How can a small protein grip a surface where oily side chains, charged groups and loop backbone lie side by side? Covering hydrocarbon releases water favorably, but covering a polar group has a cost unless it finds a new partner. That was the problem posed by a site on a hemoglobin-like protein from Corynebacterium callunae. Every structure and binding outcome here was computed, and none was measured.

The target sequence was: MTVPENFYDAVGGEETFSLIVHRFYEQVRTDDILGPMYPPDDWEGAEQRLKMFLAQYWGGPSDYSEQRGHPRLRMRHAHFPIGVTAAQRWLELMDKAMQDVDITPEQHEAIWDHMLRVADMLINSNPDPHEKR

The starting design, a 90-residue minibinder, was: MSFLSEEEMQEVVELLEALYPEIYQFLGIFYPDITPEDLVEVFRRGDPEAIRILKKVIEYQLPYLSEERRRFAERLIKIMDRILEALAAR

A model of the two together, with the target as the first chain:
Amino acid sequence: MTVPENFYDAVGGEETFSLIVHRFYEQVRTDDILGPMYPPDDWEGAEQRLKMFLAQYWGGPSDYSEQRGHPRLRMRHAHFPIGVTAAQRWLELMDKAMQDVDITPEQHEAIWDHMLRVADMLINSNPDPHEKR
Amino acid sequence: MSFLSEEEMQEVVELLEALYPEIYQFLGIFYPDITPEDLVEVFRRGDPEAIRILKKVIEYQLPYLSEERRRFAERLIKIMDRILEALAAR
């Protein structure tokens, strides 16, 4: 049986995703929209959790046993769902974080398209905020 | 203010626990700390924005679910549609 290509390893594994997530959270920490949504005393934890999520999603190491079932840490001031503006800013900062990463254009597109799909679910499931609240 | 009977709410709890891995696979990118209890609270408070998002996430997963899990998902979708209809009528 031919083992399917492990996308995580093919794009550079932990090194690639650590770079992307680090660049992303460096921007988030000072962002006026996203920064306040995270616990101010656990930026390293936020970075680690997103990195672990991406690793599991793309077929990398599964440290999921630590979080099997339910994450124990909470973003107490974060509210589900986030608004359209926050989702759009998330994409802007992630787009910058993914610039000049040493991966092929096809690999870049695969990672980005997943993020876009999730953001689209968040954005297009809410009433348009242009209705002035 | 509750849109669901106690029995319906218990069904929601069971369906969310069963479907949590599939829901987390998508929501975890934006909400890595979200729990099944956070999802249950969405139904308890009747938050239409959150319910629409959950519905889209579950609908995206439908082609990838086993027959048994697809039936769970479709049941949860019916409950979500009832809540959304009730909210639109107010």

A script chose the swaps, always in the binder. Each trial was built on and compared with the best design so far, which I'll call the parent.

We began with Y31→R, which gave a poorer predicted binder. In the parent, this loop tyrosine lay against the target's F80, P81 and I82 and hydrogen-bonded to the I82 backbone. With arginine, the binder could not be placed reliably. A flexible cation was probably a poor substitute for a ring on such a nonpolar patch.

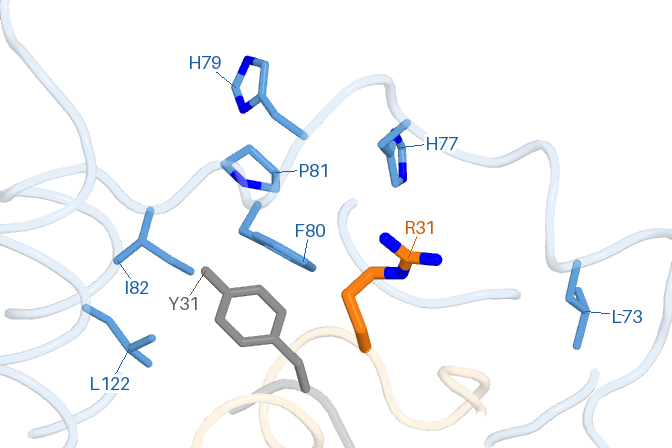
Y31→R near the target's F80, P81 and I82, with the old side chain gray, the new one orange and target residues blue. Each close-up shows one of several predicted models, with close polar atoms joined by dashes; the description keeps to bonds found in a majority of the models.

Trial 2 combined Y24→K, R52→K and I77→L, and predicted binding was about the same. Position 24, in the first helix, traded the target's F53 for Y64 and hydrogen bonds to the backbone of Y64, S65 and Q67. Position 52 lost the target's S125, while 77 stayed off the interface. Gains and losses may have cancelled, and the parent stayed.

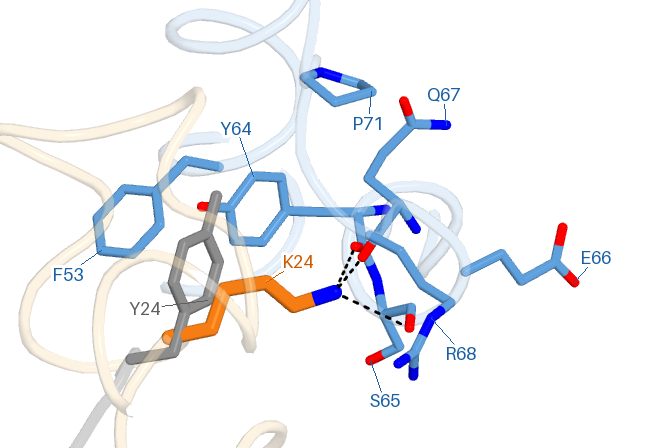
Y24→K with the target's F53, Y64, S65 and Q67.

Next came I29→V, E49→R and K56→R, together a better predicted binder and the new parent. The first-helix valine kept the target's F53, W90, M115 and V118, exchanging L54 for H114. In the third helix, the binder's R49 gave up N126 but hydrogen-bonded to the target backbone at I82 and L122. Its R56 still touched M121 and added a salt bridge to D120 and a hydrogen bond to the N124 backbone. Arginine offers several donors to carbonyls and carboxylates, a plausible explanation, though no swap was tested alone.

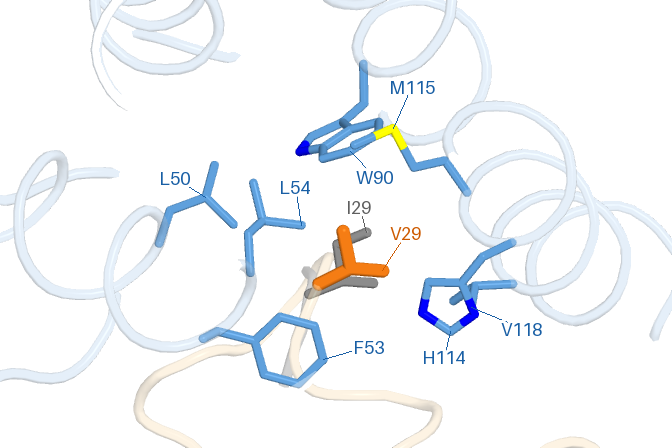
I29→V among the target's F53, L54, W90, H114, M115 and V118.

With D47→Y in trial 4, predicted binding was far weaker. This loop aspartate had only grazed the target's P81, yet the variant had no dependable docking. So light a contact didn't explain the loss; perhaps the binder's own loop needed the aspartate.

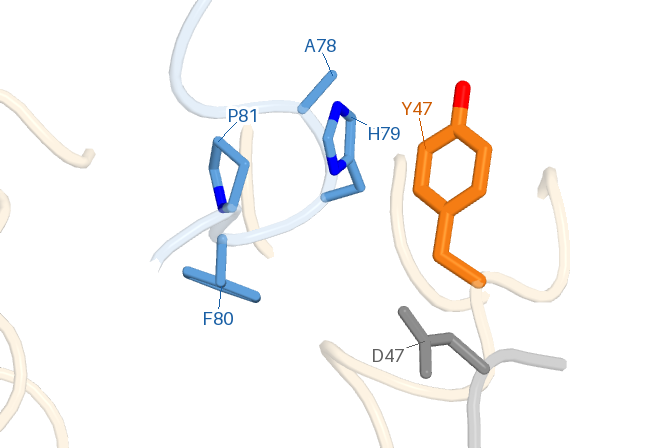
D47→Y beside the target's F80 and P81.

Trial 5 made P32→N, R52→K and I53→R, and the result was a much poorer predicted binder. The loop proline had rested on the target's R49 and L50, the arginine had engaged S125 and P127, and the isoleucine had nestled against F80, P81 and L122. No trustworthy complex emerged. I would suspect the charge at oily position 53, or a loosened loop, but the swaps could not be separated.

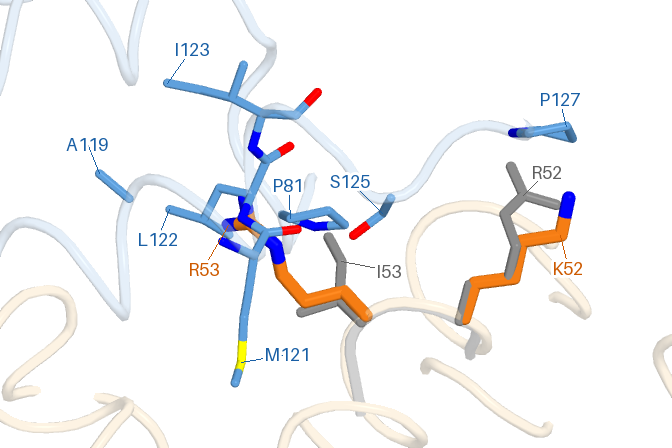
I53→R and R52→K, laid onto the earlier design's pose, near the target's P81, L122, S125 and P127.

D38→Y followed, and predicted binding was weaker. The aspartate, in the second helix, had no lasting contact with the target, and the variant's position on the target was uncertain. A bulky ring may have been hard to accommodate, but the contacts offered no answer.

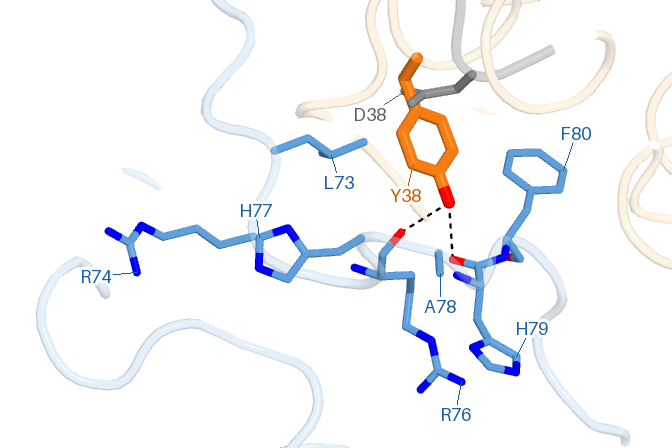
D38→Y near the target's R76, H77, A78 and F80.

Trial 7, Q25→R, produced a better predicted binder, which became the parent. Both side chains lay against the target's Y57 from the first helix, and farther off the binder's R56 gained a hydrogen bond to S125. Arginine can sit favorably against an aromatic ring, which may have helped.

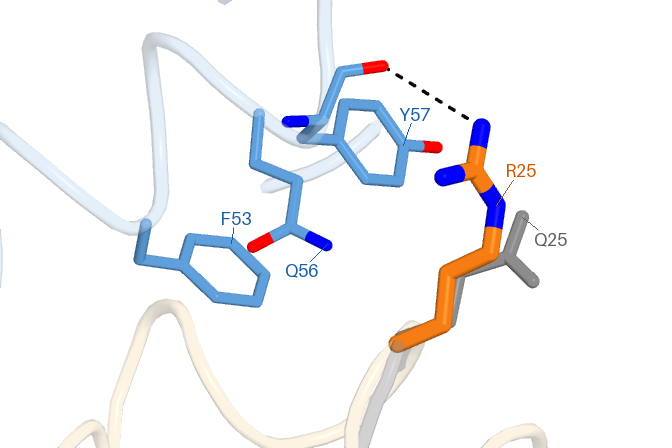
Q25→R beside the target's F53, Q56 and Y57.

For I34→V in trial 8, predicted binding was weaker. The loop isoleucine had reached the target's F80, whereas valine, one carbon smaller, lost that contact and merely brushed R72. It was apparently too short.

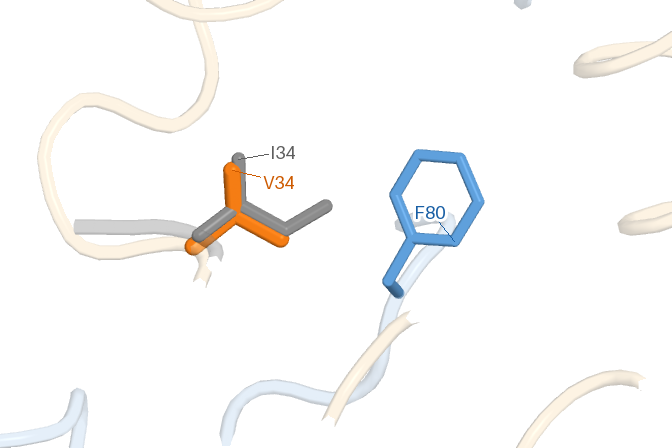
I34→V and the target's F80.

Then V42→L left predicted binding essentially unchanged, and we kept the parent. From the second helix, leucine turned a glancing touch on the target's F80 into proper packing, and the binder's D38 found H77. But the binder's Y31 slipped off P81 and I82, possibly offsetting those gains.

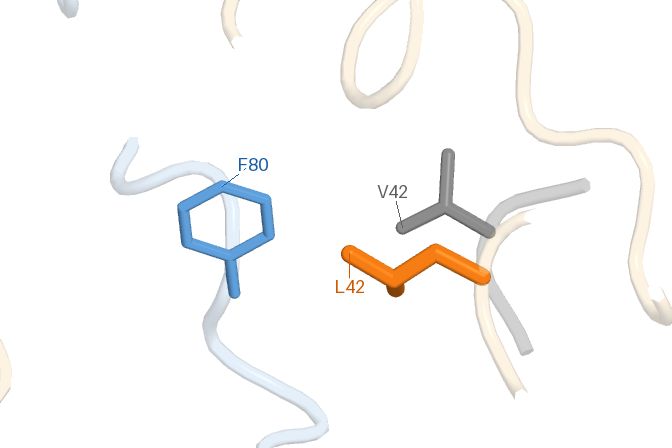
V42→L and the target's F80.

Trial 10 paired R49→I with D81→S and gave a poorer predicted binder. Isoleucine still touched the target's P81 and picked up R133, but it could not make arginine's hydrogen bonds to the I82 and L122 backbone. The binder's position 81 had no steady target contact either way, so the lost bonds were the likelier cause, though that remained an inference.

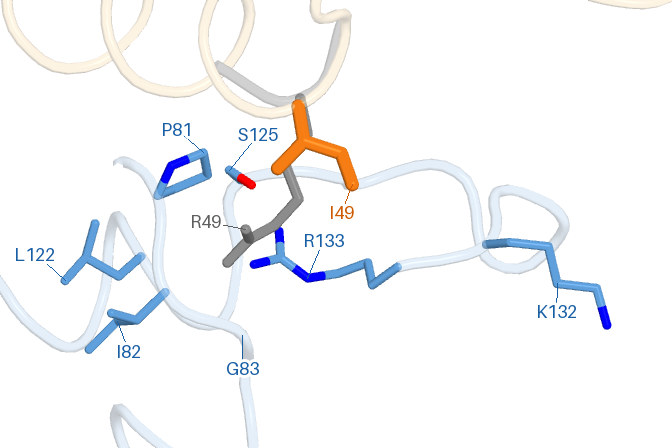
R49→I with the target's P81, I82, L122 and R133.

With F30→Y and K55→Y in trial 11, predicted binding was again weaker. The first-helix phenylalanine had occupied a pocket lined by the target's A87, W90, V118, A119 and L122. Tyrosine kept most of these and hydrogen-bonded to the M115 backbone, while position 55 stayed clear of the target. Burying the larger, more polar ring may have cost more than the bond repaid, although the second swap could also have mattered.

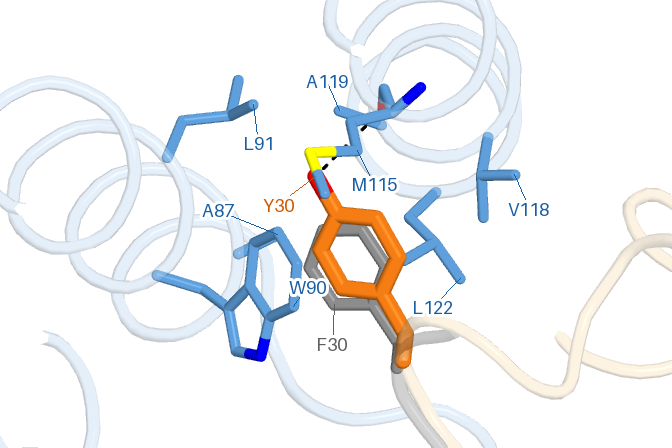
F30→Y among the target's A87, W90, M115, V118, A119 and L122.

Trial 12 tried F30→T alone, with little change in predicted binding. Threonine retained only the target's W90 and V118, while the binder's T35 picked up R72. The parent stayed, but evidently the pocket did not have to be filled.

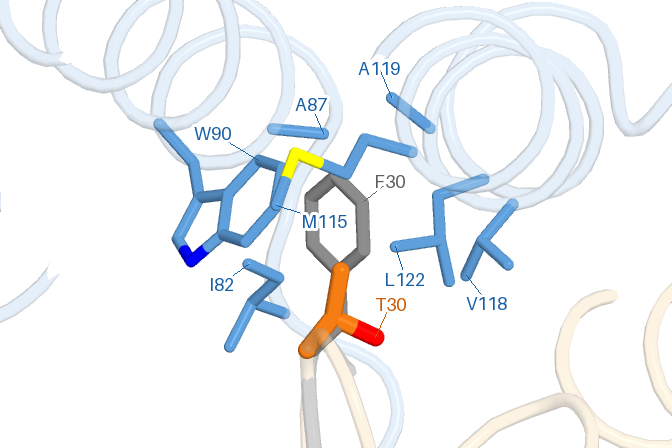
F30→T with the target's W90, V118, A119 and L122.

F30→L together with L54→I was likewise a comparable predicted binder, and was not carried forward. Leucine at 30 touched the target's W90 and L122, and isoleucine at 54, in the third helix, preserved the contact with F80. Position 30 seemed to accept shrinking more readily than growing.

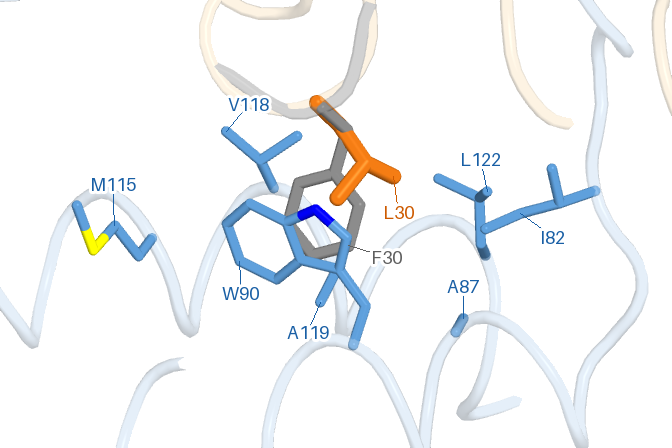
F30→L with the target's W90, V118 and L122.

In trial 14 we had I34→L, a better predicted binder and the next parent. Both isomers leaned on the target's F80, and the binder's I53 lost its contact with S125, so the contacts alone didn't explain the gain. Leucine branches farther from the backbone than isoleucine or valine, and may have met the ring more comfortably.

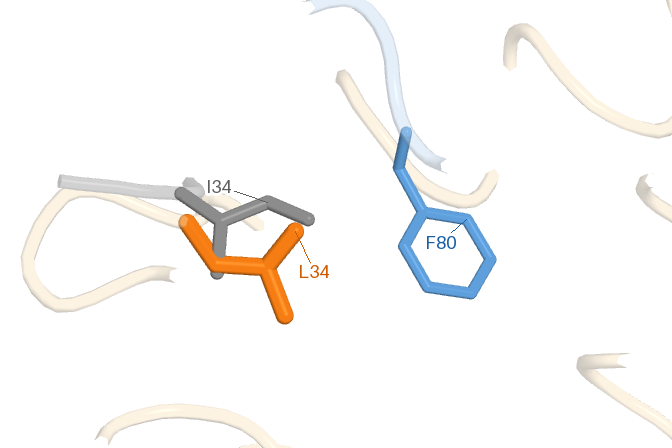
I34→L and the target's F80.

Trial 15 brought F26→E and Y31→F, and predicted binding was stronger, so both were kept. In the first helix, glutamate preserved the backbone hydrogen bond to the target's H114 and the packing on R117, V118 and M121, while adding a salt bridge to R117. Phenylalanine at 31 gave up the hydrogen bond to I82, but held F80, I82 and L122 and regained P81. Either the charge pairing or the better-seated ring could have been responsible.

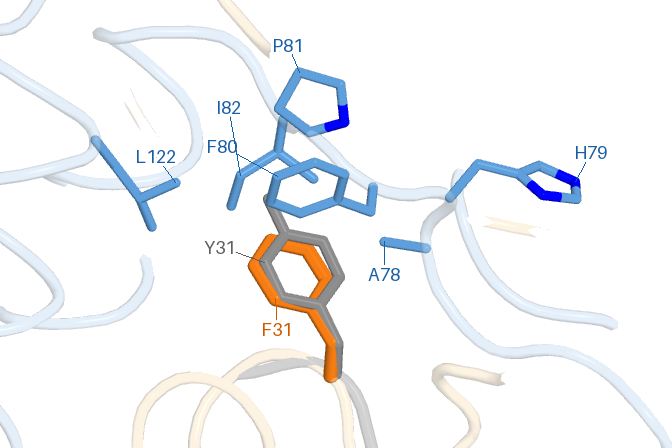
Y31→F against the target's F80, P81, I82 and L122.

With D38→T in trial 16, predicted binding hardly moved, and the parent stood. Threonine just skimmed the target's A78 and F80, where aspartate had made no steady contact. Set beside the earlier tyrosine, this suggested a peripheral position that tolerated small residues.

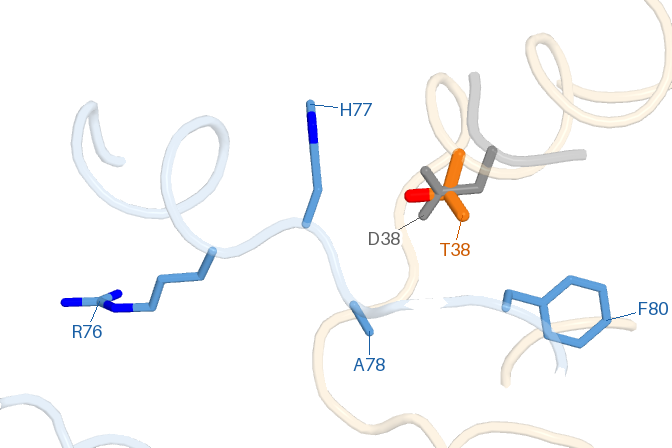
D38→T near the target's A78 and F80.

The best design overall was therefore the one from trial 15, carrying Q25→R, F26→E, I29→V, Y31→F, I34→L, E49→R and K56→R. It was a far better predicted binder than the start, with a confidently modelled interface.

Its sequence was: MSFLSEEEMQEVVELLEALYPEIYRELGVFFPDLTPEDLVEVFRRGDPRAIRILKRVIEYQLPYLSEERRRFAERLIKIMDRILEALAAR

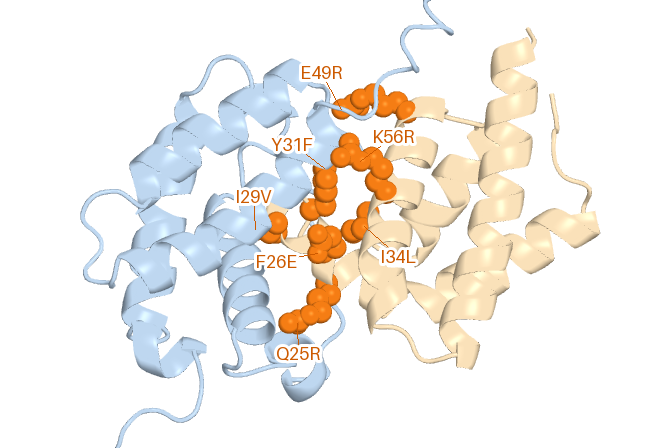
The whole final complex, with the target pale blue, the binder pale orange and side chains that differ from the start as orange spheres.

So what did this target want? The predictions favored a nonpolar center around the target's F80, P81, I82 and L122, supplied by an aromatic ring at binder position 31, leucine at 34, and the retained L27, A50, I53 and L54. Beside it, the binder's V29 and F30 met the target's W90 and V118, with smaller residues tolerated at 30.

Around that center, the predictions favored long polar side chains with specific partners: arginine at binder position 49 for the target's I82 and L122 backbone, arginine at 56 for D120 and N124, arginine at 25 for Y57, and glutamate at 26 for R117. Of these, only the swap at 25 was introduced alone.

They argued against arginine at binder position 31, valine at 34, and tyrosine at 38 or 47, even though those last two positions scarcely met the target. Less certainly, since other swaps came along, they also disfavored charge at 53, losing the proline at 32, isoleucine at 49 and tyrosine at 30.